Changing a nanobody against ferrous iron transport protein A

The target is ferrous iron transport protein A from Atopobiaceae: MAEAPVASSGGGPALPLSLANPGSVLTVRKVRRGAAAQHLANLGFVEGAQVRVVNQTSAGTIVSIKGSQLGLDRDTARQVMCC

The starting nanobody, numbered sequentially rather than by an antibody scheme: QVQLQESGGGLVMTGGSLRLSCAVSGRTSSVQTVAWFRQAPGKEREFVSGMILSNGDTYSADSVKDRFTISRDKTKNTVYLQMNSLKPEDTAVYYCAASLRVPGIYYISRDRYLYWGQGTQVTVSS

Computed backbone of the complex, before any changes:
Amino acid sequence: MAEAPVASSGGGPALPLSLANPGSVLTVRKVRRGAAAQHLANLGFVEGAQVRVVNQTSAGTIVSIKGSQLGLDRDTARQVMCC
Amino acid sequence: QVQLQESGGGLVMTGGSLRLSCAVSGRTSSVQTVAWFRQAPGKEREFVSGMILSNGDTYSADSVKDRFTISRDKTKNTVYLQMNSLKPEDTAVYYCAASLRVPGIYYISRDRYLYWGQGTQVTVSS
């Protein structure tokens, strides 16, 4: 069974946002290419930005970034790499 | 343009149930999410529950997720909010709102909802 590295604040291994525990505060390392990538960048998902995981749901990952909450569908949440 | 009309509000006792309806019309193919918000006196309008129309997936605020269920009747272009186990703190004007499609993202923040109904009052008494 493969297990992604555990998210931590600071310089640990990066993991997809979809695997982070609710309540975690993470730093964006990169957003992988995808249909939503430019829109995510416009919303503040850029290297160094802080993101808080509000909830993990079957529809995807709900996050808070720059004081706003939004949901990322499961595919998109896998494209946001954090540490 | 998208038009939204709420109905089903009213007075209900603590512990009771109520079902709100939101009729959605106009250019509905451009809508990604229909969501319910509520505004209690003196408070900001807050997210309650939403549905992604393309696949029926739902998401709800933690404070209501075990008591409120959002659903739809696609043949009537109507979205419902079933509210069970109502409490006095659920007293508010409930609004139906719609957001436009964006790849990979769905919204919780009211600022991203462009179309709003007029609201329907829900009052929960002791």

All structures and binding changes here come from a computational model, not from measurement.

Problem: What is the verdict on binder change Asp57Asn: a help, a hindrance or neither?

Solution: Neither, by prediction, so the starting design remains the baseline. Charged or neutral, this CDR2 residue rests against target Ala59. Binder Tyr106 gains hydrogen bonds to target Thr57 and Gly60, without evident benefit.

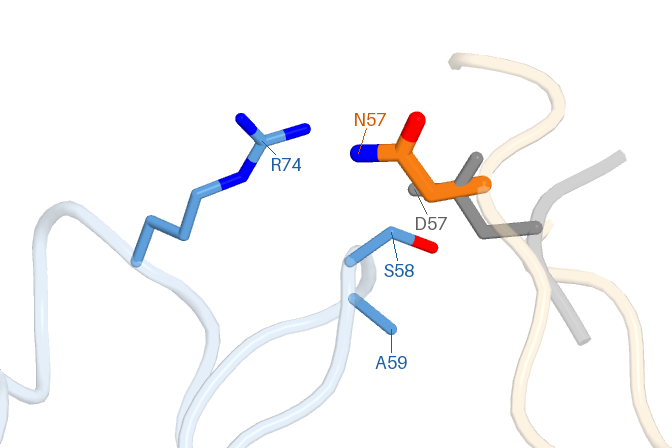
Asp57Asn near target Ser58, Ala59 and Arg74, with the old side chain gray, the new orange and target residues blue. Each close-up shows one of several predicted models, with close polar atoms joined by dashes; the discussion ignores those that don't recur across predictions.

Problem: Do Gly104Tyr and Tyr106Lys reduce the binder's hold?

Solution: Yes, the predicted hold falls sharply, and the mutant cannot be reliably placed. In the baseline, these CDR3 residues form backbone hydrogen bonds with target Asp73 and Gly71. Crowding at 104 or replacing the ring at 106 with a charge could disrupt that pairing.

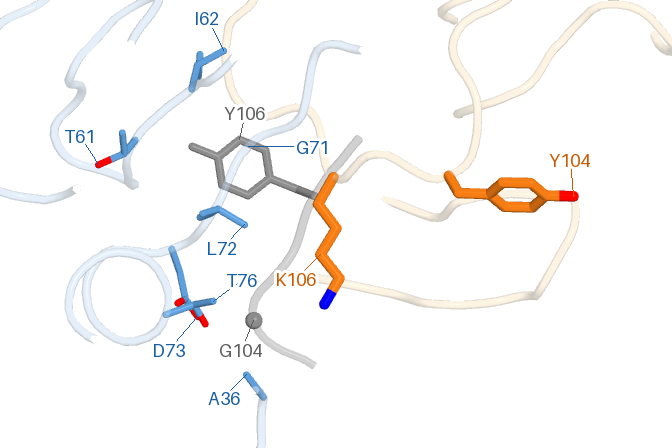
Gly104Tyr and Tyr106Lys near target Ile62, Gly71 and Asp73.

Problem: Does Ser109Asp improve the fit at the interface?

Solution: Yes, predicted binding improves, and this becomes the baseline. Neither residue contacts the target steadily, so the benefit may be indirect. Binder Thr58 and Asp62 gain hydrogen bonds to target Ser58 and Asn55, and binder Tyr59 meets target Ala59, while binder Tyr107 loses its bond to target His39.

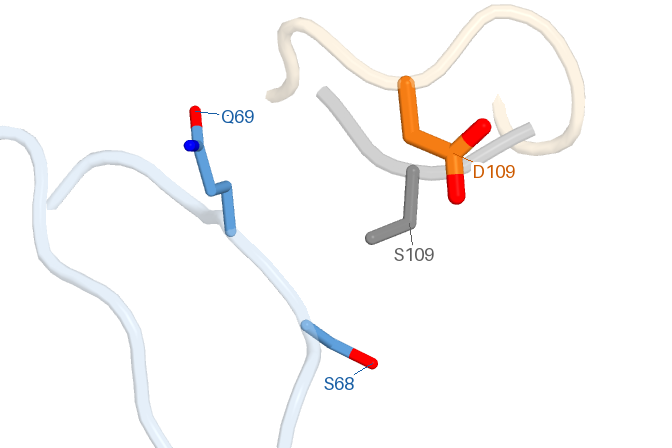
Ser109Asp near target Ser68 and Gln69.

Problem: What is the effect of Asn55Ile with Ile105Leu?

Solution: Negative, as modelled. Binder position 55 has little contact either way. Leucine at 105 keeps target Leu70 but trades Leu43 for His39 and Leu72. Its different branching may suit this largely nonpolar patch less well, though neither change is tested alone.

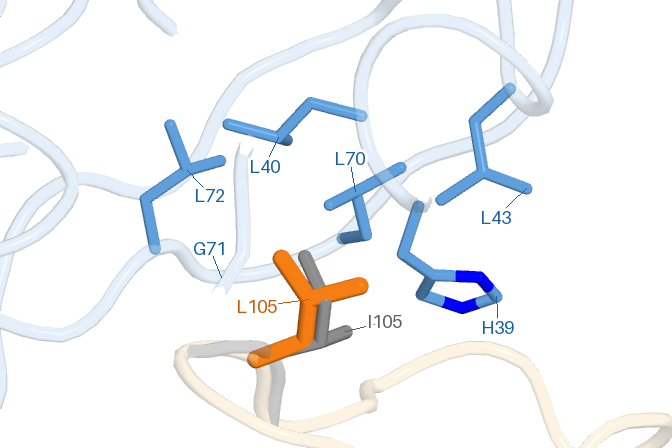
Ile105Leu near target His39, Leu43, Leu70 and Leu72.

Problem: Is binding better after Tyr106Phe and Tyr107Phe, or not?

Solution: Better, the model predicts, and both are carried forward. Lacking the hydroxyl, binder Phe106 gives up hydrogen bonds to target Thr57 and Gly60 but keeps its packing and its backbone bond to Gly71, suggesting that the ring matters more. Binder Phe107 has no steady partner, while binder Tyr59 and Pro103 gain contact with target Ile62 and His39.

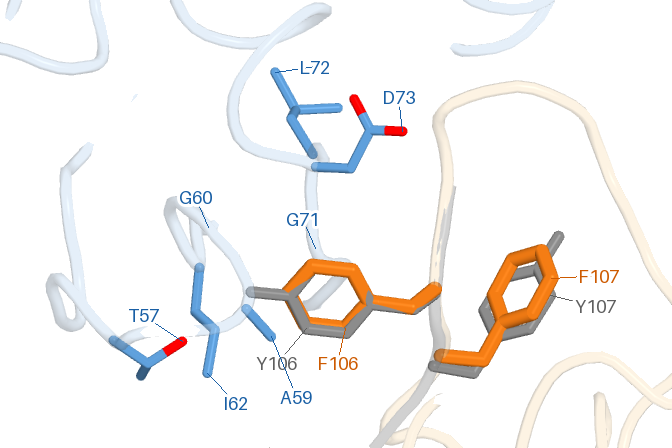
Tyr106Phe and Tyr107Phe with target Thr57, Gly60, Ile62 and Gly71.

Problem: Are Asn55Trp and Pro103Leu a help, a hindrance or neither?

Solution: A predicted hindrance. The tryptophan finds no lasting contact, and binder residue 103 shifts from target His39 to Ala35. Losing proline's rigidity may also loosen CDR3.

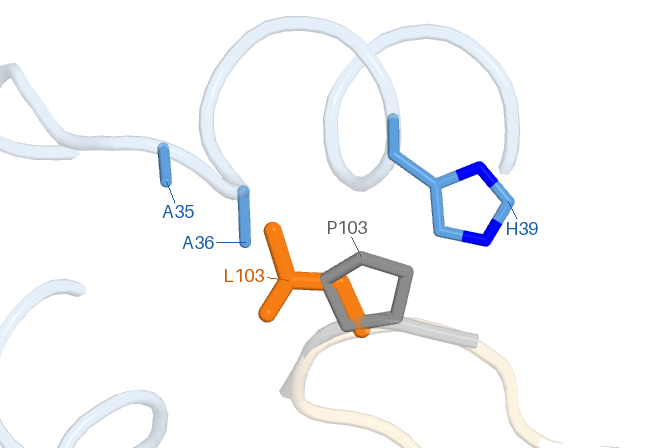
Pro103Leu near target Ala35, Ala36 and His39.

Problem: May I ask whether Pro103Leu, Ile105Thr and Phe106Val weaken the hold?

Solution: Yes, greatly in the model, which finds no convincing bound arrangement. Binder Ile105 ordinarily touches target Leu40, and binder Phe106 covers the strands around target Ile62 and Gly71. Polar threonine and small valine probably cover these surfaces poorly, but the proline is lost too, so the cause is uncertain.

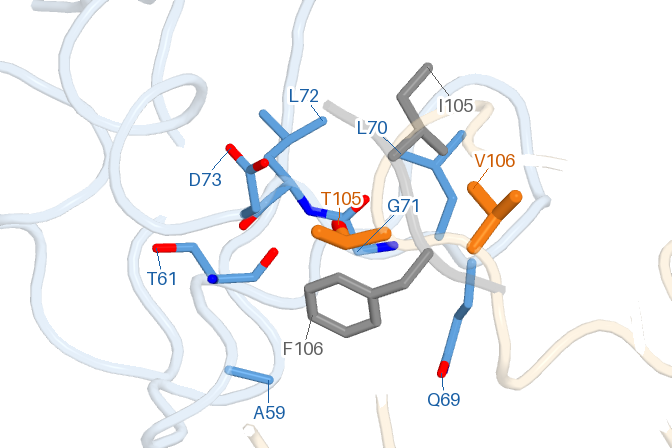
Phe106Val and Ile105Thr, laid onto the baseline pose, near target Leu70, Gly71 and Leu72.

Problem: Does Tyr59Glu improve complementarity?

Solution: No, computed binding is far worse. The CDR2 tyrosine spans target Thr57, Ala59 and Ile62, whereas glutamate reaches only Ile62. A charged group seems a poor substitute for a broad ring on this mostly nonpolar surface. The salt bridge from binder Asp57 to target Arg74 also goes, and new CDR3 contacts do not compensate.

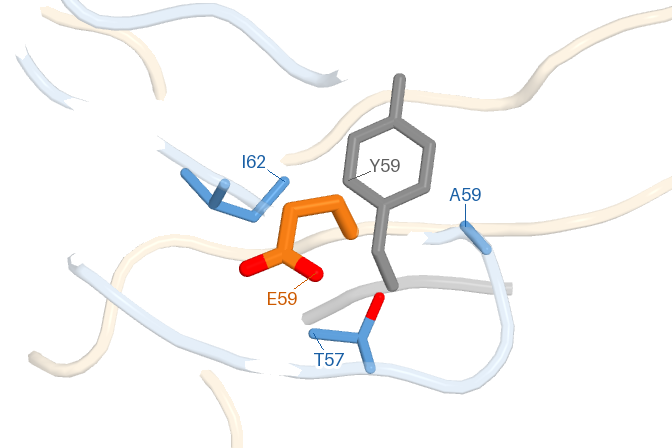
Tyr59Glu near target Thr57, Ala59 and Ile62.

Problem: Briefly, what is the effect of Asn55Gln with Asp57Phe?

Solution: Strongly negative, by prediction. The glutamine bonds to target Asp73 and the phenylalanine lies against target Ala59 and Gly60, but the salt bridge to target Arg74 disappears. The binder shifts, and its Tyr59 leaves target Ala59, so the local gains may cost a better overall seating.

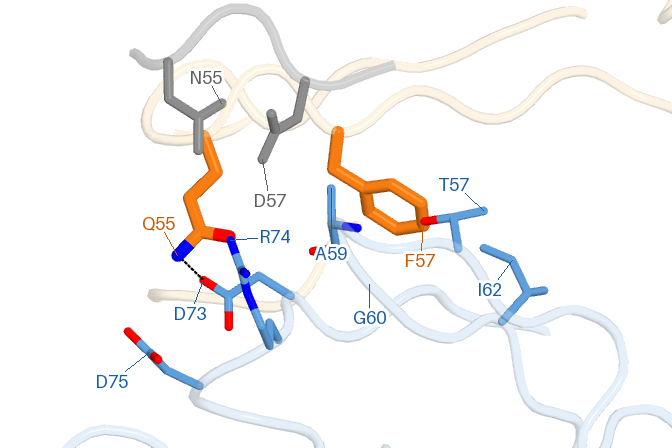
Asp57Phe and Asn55Gln near target Ala59, Gly60, Asp73 and Arg74.

Problem: Is binding better after Ile108Met, or not?

Solution: Not better; it is predicted to be worse. The side chain leaves target Ile62 for Gln69 and Leu70. Binder Tyr59 loses target Ala59 and Ile62, and binder Asp57 its salt bridge, so the cost may lie in disturbing CDR2 rather than in methionine itself.

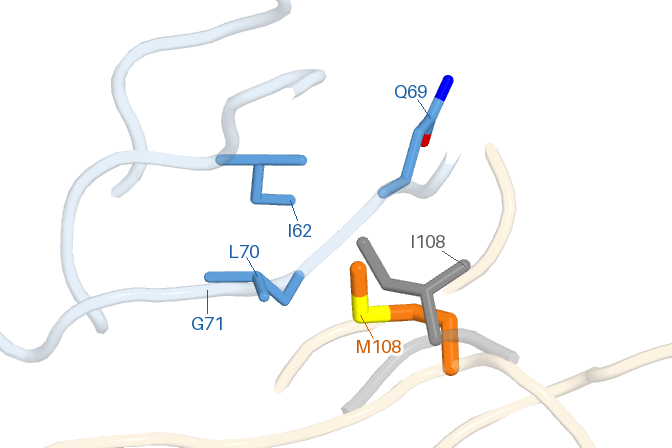
Ile108Met near target Ile62, Gln69 and Leu70.

Problem: What is the verdict on Tyr59Leu, Pro103Ile and Gly104Asn?

Solution: A large predicted hindrance, with no dependable placement. The mutant removes the ring beside target Ala59, the proline against target His39 and the glycine bonded to target Asp73. Lost packing and altered loop shape are both plausible causes.

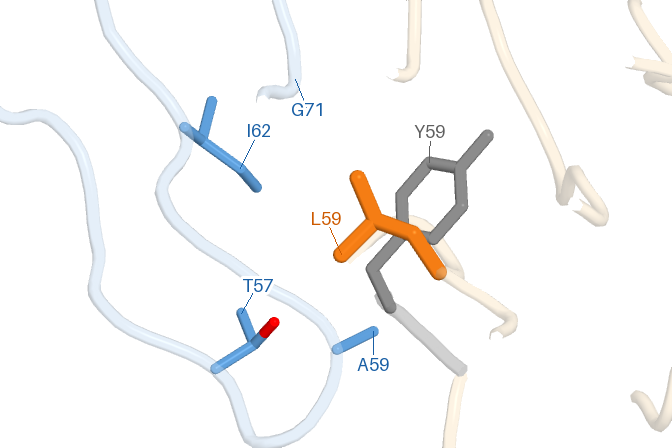
Tyr59Leu near target Thr57, Ala59 and Ile62.

Problem: Do Ser30Ile, Arg101Pro and Ile108Phe loosen the hold?

Solution: No, the predicted hold becomes firmer, and all three join the baseline. Only 108 touches the target steadily, its ring keeping target Ile62 while adding Gln69 and Leu70. Binder Tyr59 gains a hydrogen bond to the backbone of target Ala59, although the salt bridge to target Arg74 is lost. Broader strand coverage may explain the gain, but the other changes could contribute.

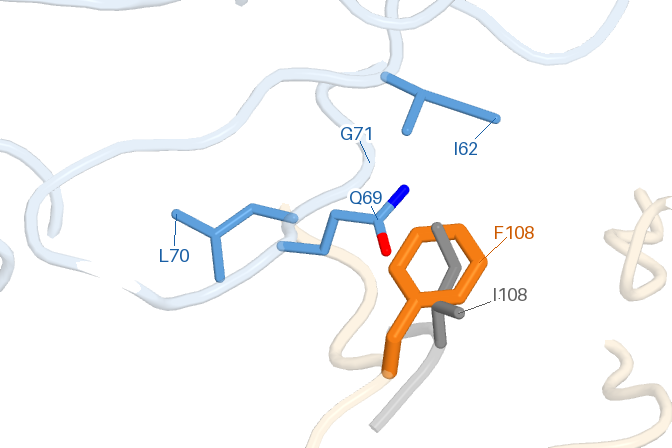
Ile108Phe near target Ile62, Gln69 and Leu70.

Problem: Do Gln32Gly and Thr33Ser improve the fit?

Solution: Yes, modelled binding improves, and both are kept. These CDR1 positions have no stable target contact before or after, so their own contacts offer no explanation. Elsewhere, binder Asp109 now touches and hydrogen-bonds to target Ser68.

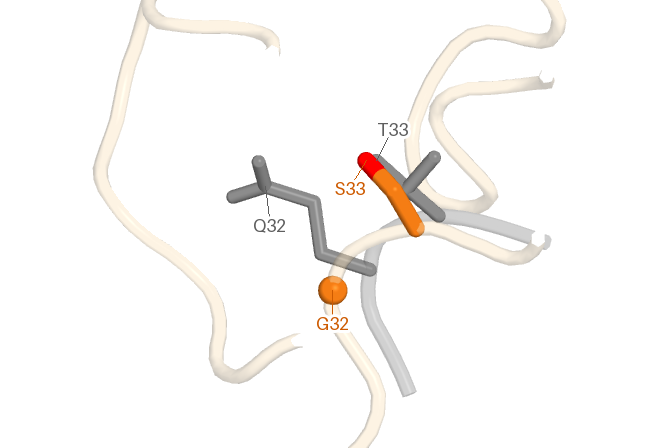
Gln32Gly and Thr33Ser, with no target residue close enough to draw.

Problem: In short, what is the effect of Gly104Ser, Phe107Leu and Asp109Gln?

Solution: Very negative in the model, which cannot settle on a complex. In the baseline, these positions respectively engage target Asp73, the Leu43 and Leu70 pair, and Ser68. Serine might resist a backbone shape that glycine allows, but any of the changes could be responsible.

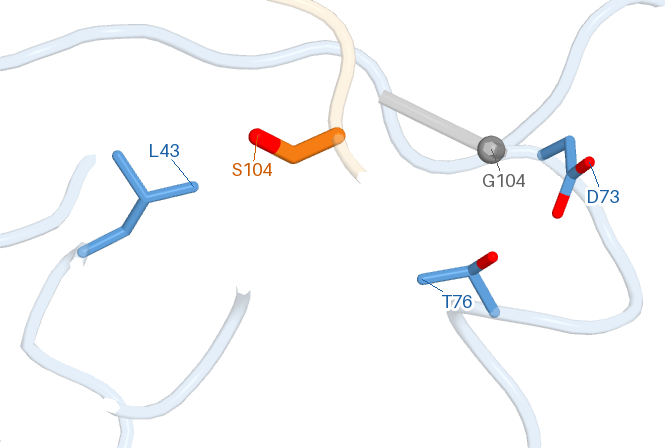
Gly104Ser, laid onto the baseline pose, near target Leu43, Asp73 and Thr76.

Problem: Is binding better after Phe108Leu and Asp109Phe, or not?

Solution: It is expected to be much worse. The leucine retains target Ile62 and Leu70 but loses the packing and backbone bond with Gln69. The new phenylalanine only grazes Gln69 and cannot replace aspartate's hydrogen bond to target Ser68. Together they appear to unfasten this end of the strand pairing.

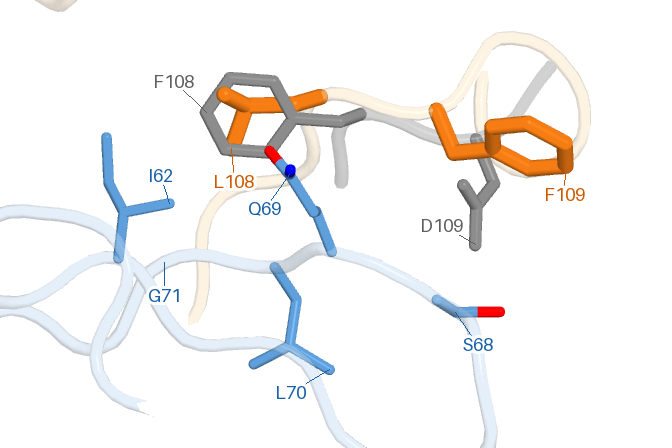
Phe108Leu and Asp109Phe near target Ile62, Ser68, Gln69 and Leu70.

Problem: Do Val102Ile, Ile105Thr and Phe108Trp help, hinder or do neither?

Solution: They are predicted to hinder severely, leaving no trustworthy pose. Threonine puts a hydroxyl where binder Ile105 meets target Leu40, Leu43 and Leu72, and tryptophan may be too bulky beside target Ile62. Neither effect is separated from the larger residue at 102.

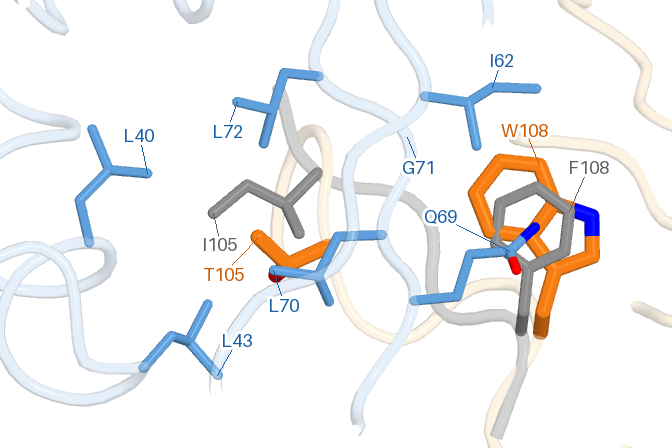
Phe108Trp and Ile105Thr, laid onto the baseline pose, near target Leu40, Leu43, Ile62 and Leu72.

Problem: Do Ile52Val, Asn55Thr and Phe108Met improve complementarity?

Solution: No, predicted binding is about the same, and the baseline stays. Binder positions 52 and 55 make no steady contact. Methionine here preserves the ring's contacts with target Ile62, Gln69 and Leu70, including the backbone bond. The earlier methionine mutant loses Ile62, so the surrounding sequence seems to matter.

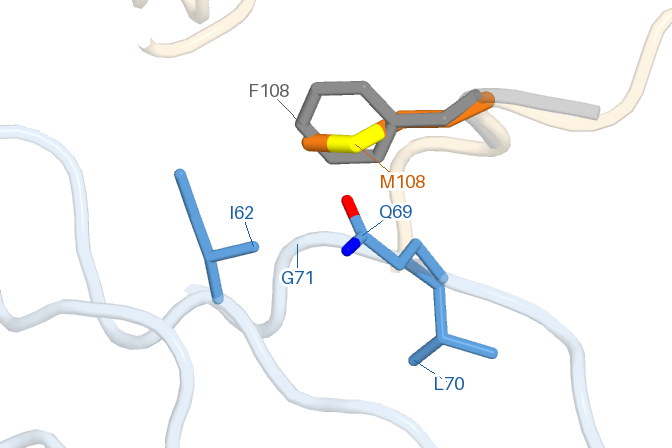
Phe108Met near target Ile62, Gln69 and Leu70.

Problem: What is the effect of Asp109Thr with Arg112Lys?

Solution: Negative, as computed. Threonine loses the hydrogen bond and packing with target Ser68. That is the likelier cause, since either residue at 112 merely brushes target Leu43.

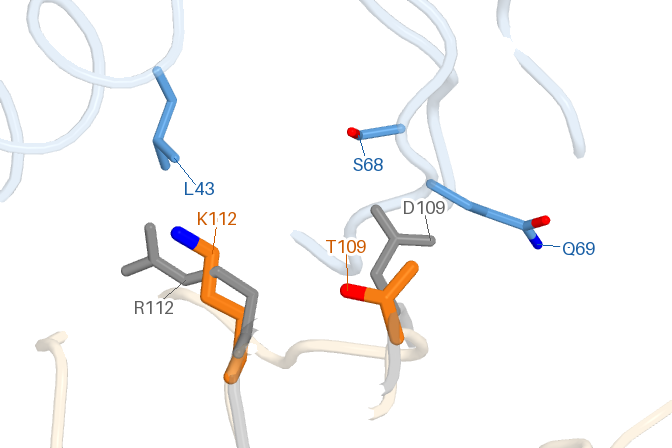
Asp109Thr and Arg112Lys near target Leu43, Ser68 and Gln69.

Problem: Do Val102Phe and Phe107Ile reduce the hold?

Solution: Yes, the predicted hold is reduced. Binder Phe102 keeps target His39 and adds Leu43, but binder Ile107 loses target Leu70. Extra contact with the helix may not make up for a ring that bridges helix and strand.

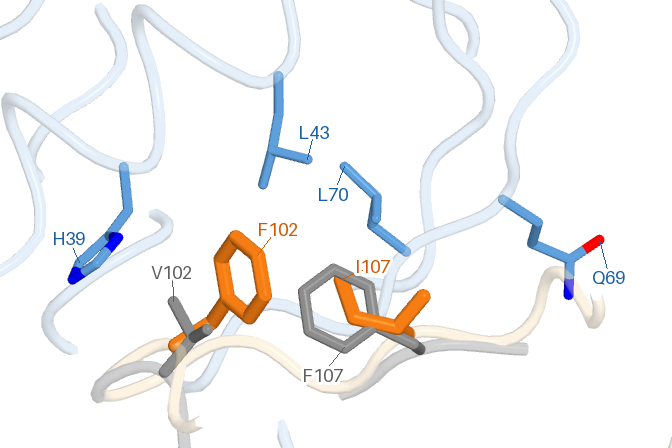
Phe107Ile and Val102Phe near target His39, Leu43 and Leu70.

The best design, predicted to bind far better than the start, carries Ser30Ile, Gln32Gly, Thr33Ser, Arg101Pro, Tyr106Phe, Tyr107Phe, Ile108Phe and Ser109Asp: QVQLQESGGGLVMTGGSLRLSCAVSGRTSIVGSVAWFRQAPGKEREFVSGMILSNGDTYSADSVKDRFTISRDKTKNTVYLQMNSLKPEDTAVYYCAASLPVPGIFFFDRDRYLYWGQGTQVTVSS

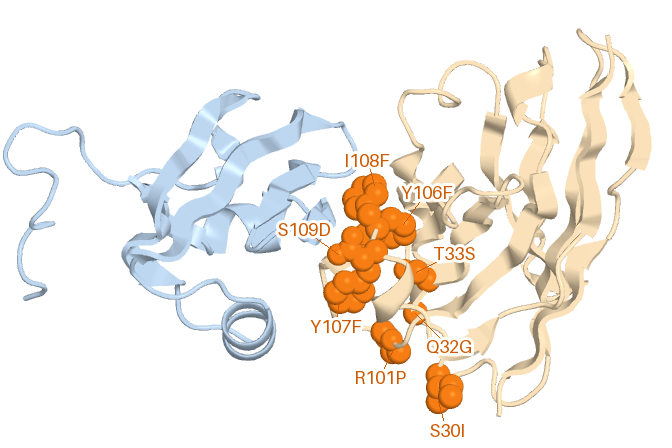
The final complex, with the target pale blue, the binder pale orange and side chains that differ from the start as orange spheres.

The predictions favor a CDR3 whose backbone pairs with target Asp73, Gly71 and Gln69 through binder positions 104, 106 and 108. They favor glycine at 104, isoleucine at 105 among the target's leucines, and phenylalanine at 106 and 107. Position 108 suits phenylalanine, or methionine where it still reaches target Ile62, and 109 suits aspartate beside target Ser68. In CDR2, they favor tyrosine at 59 over target Ala59 and Ile62.

They argue against glutamate at binder position 59 and, less certainly because the changes come in groups, against side chains at 104, polar residues at 105, losing the rings at 106 and 107, replacing Asp109, and added bulk at 55 and 57.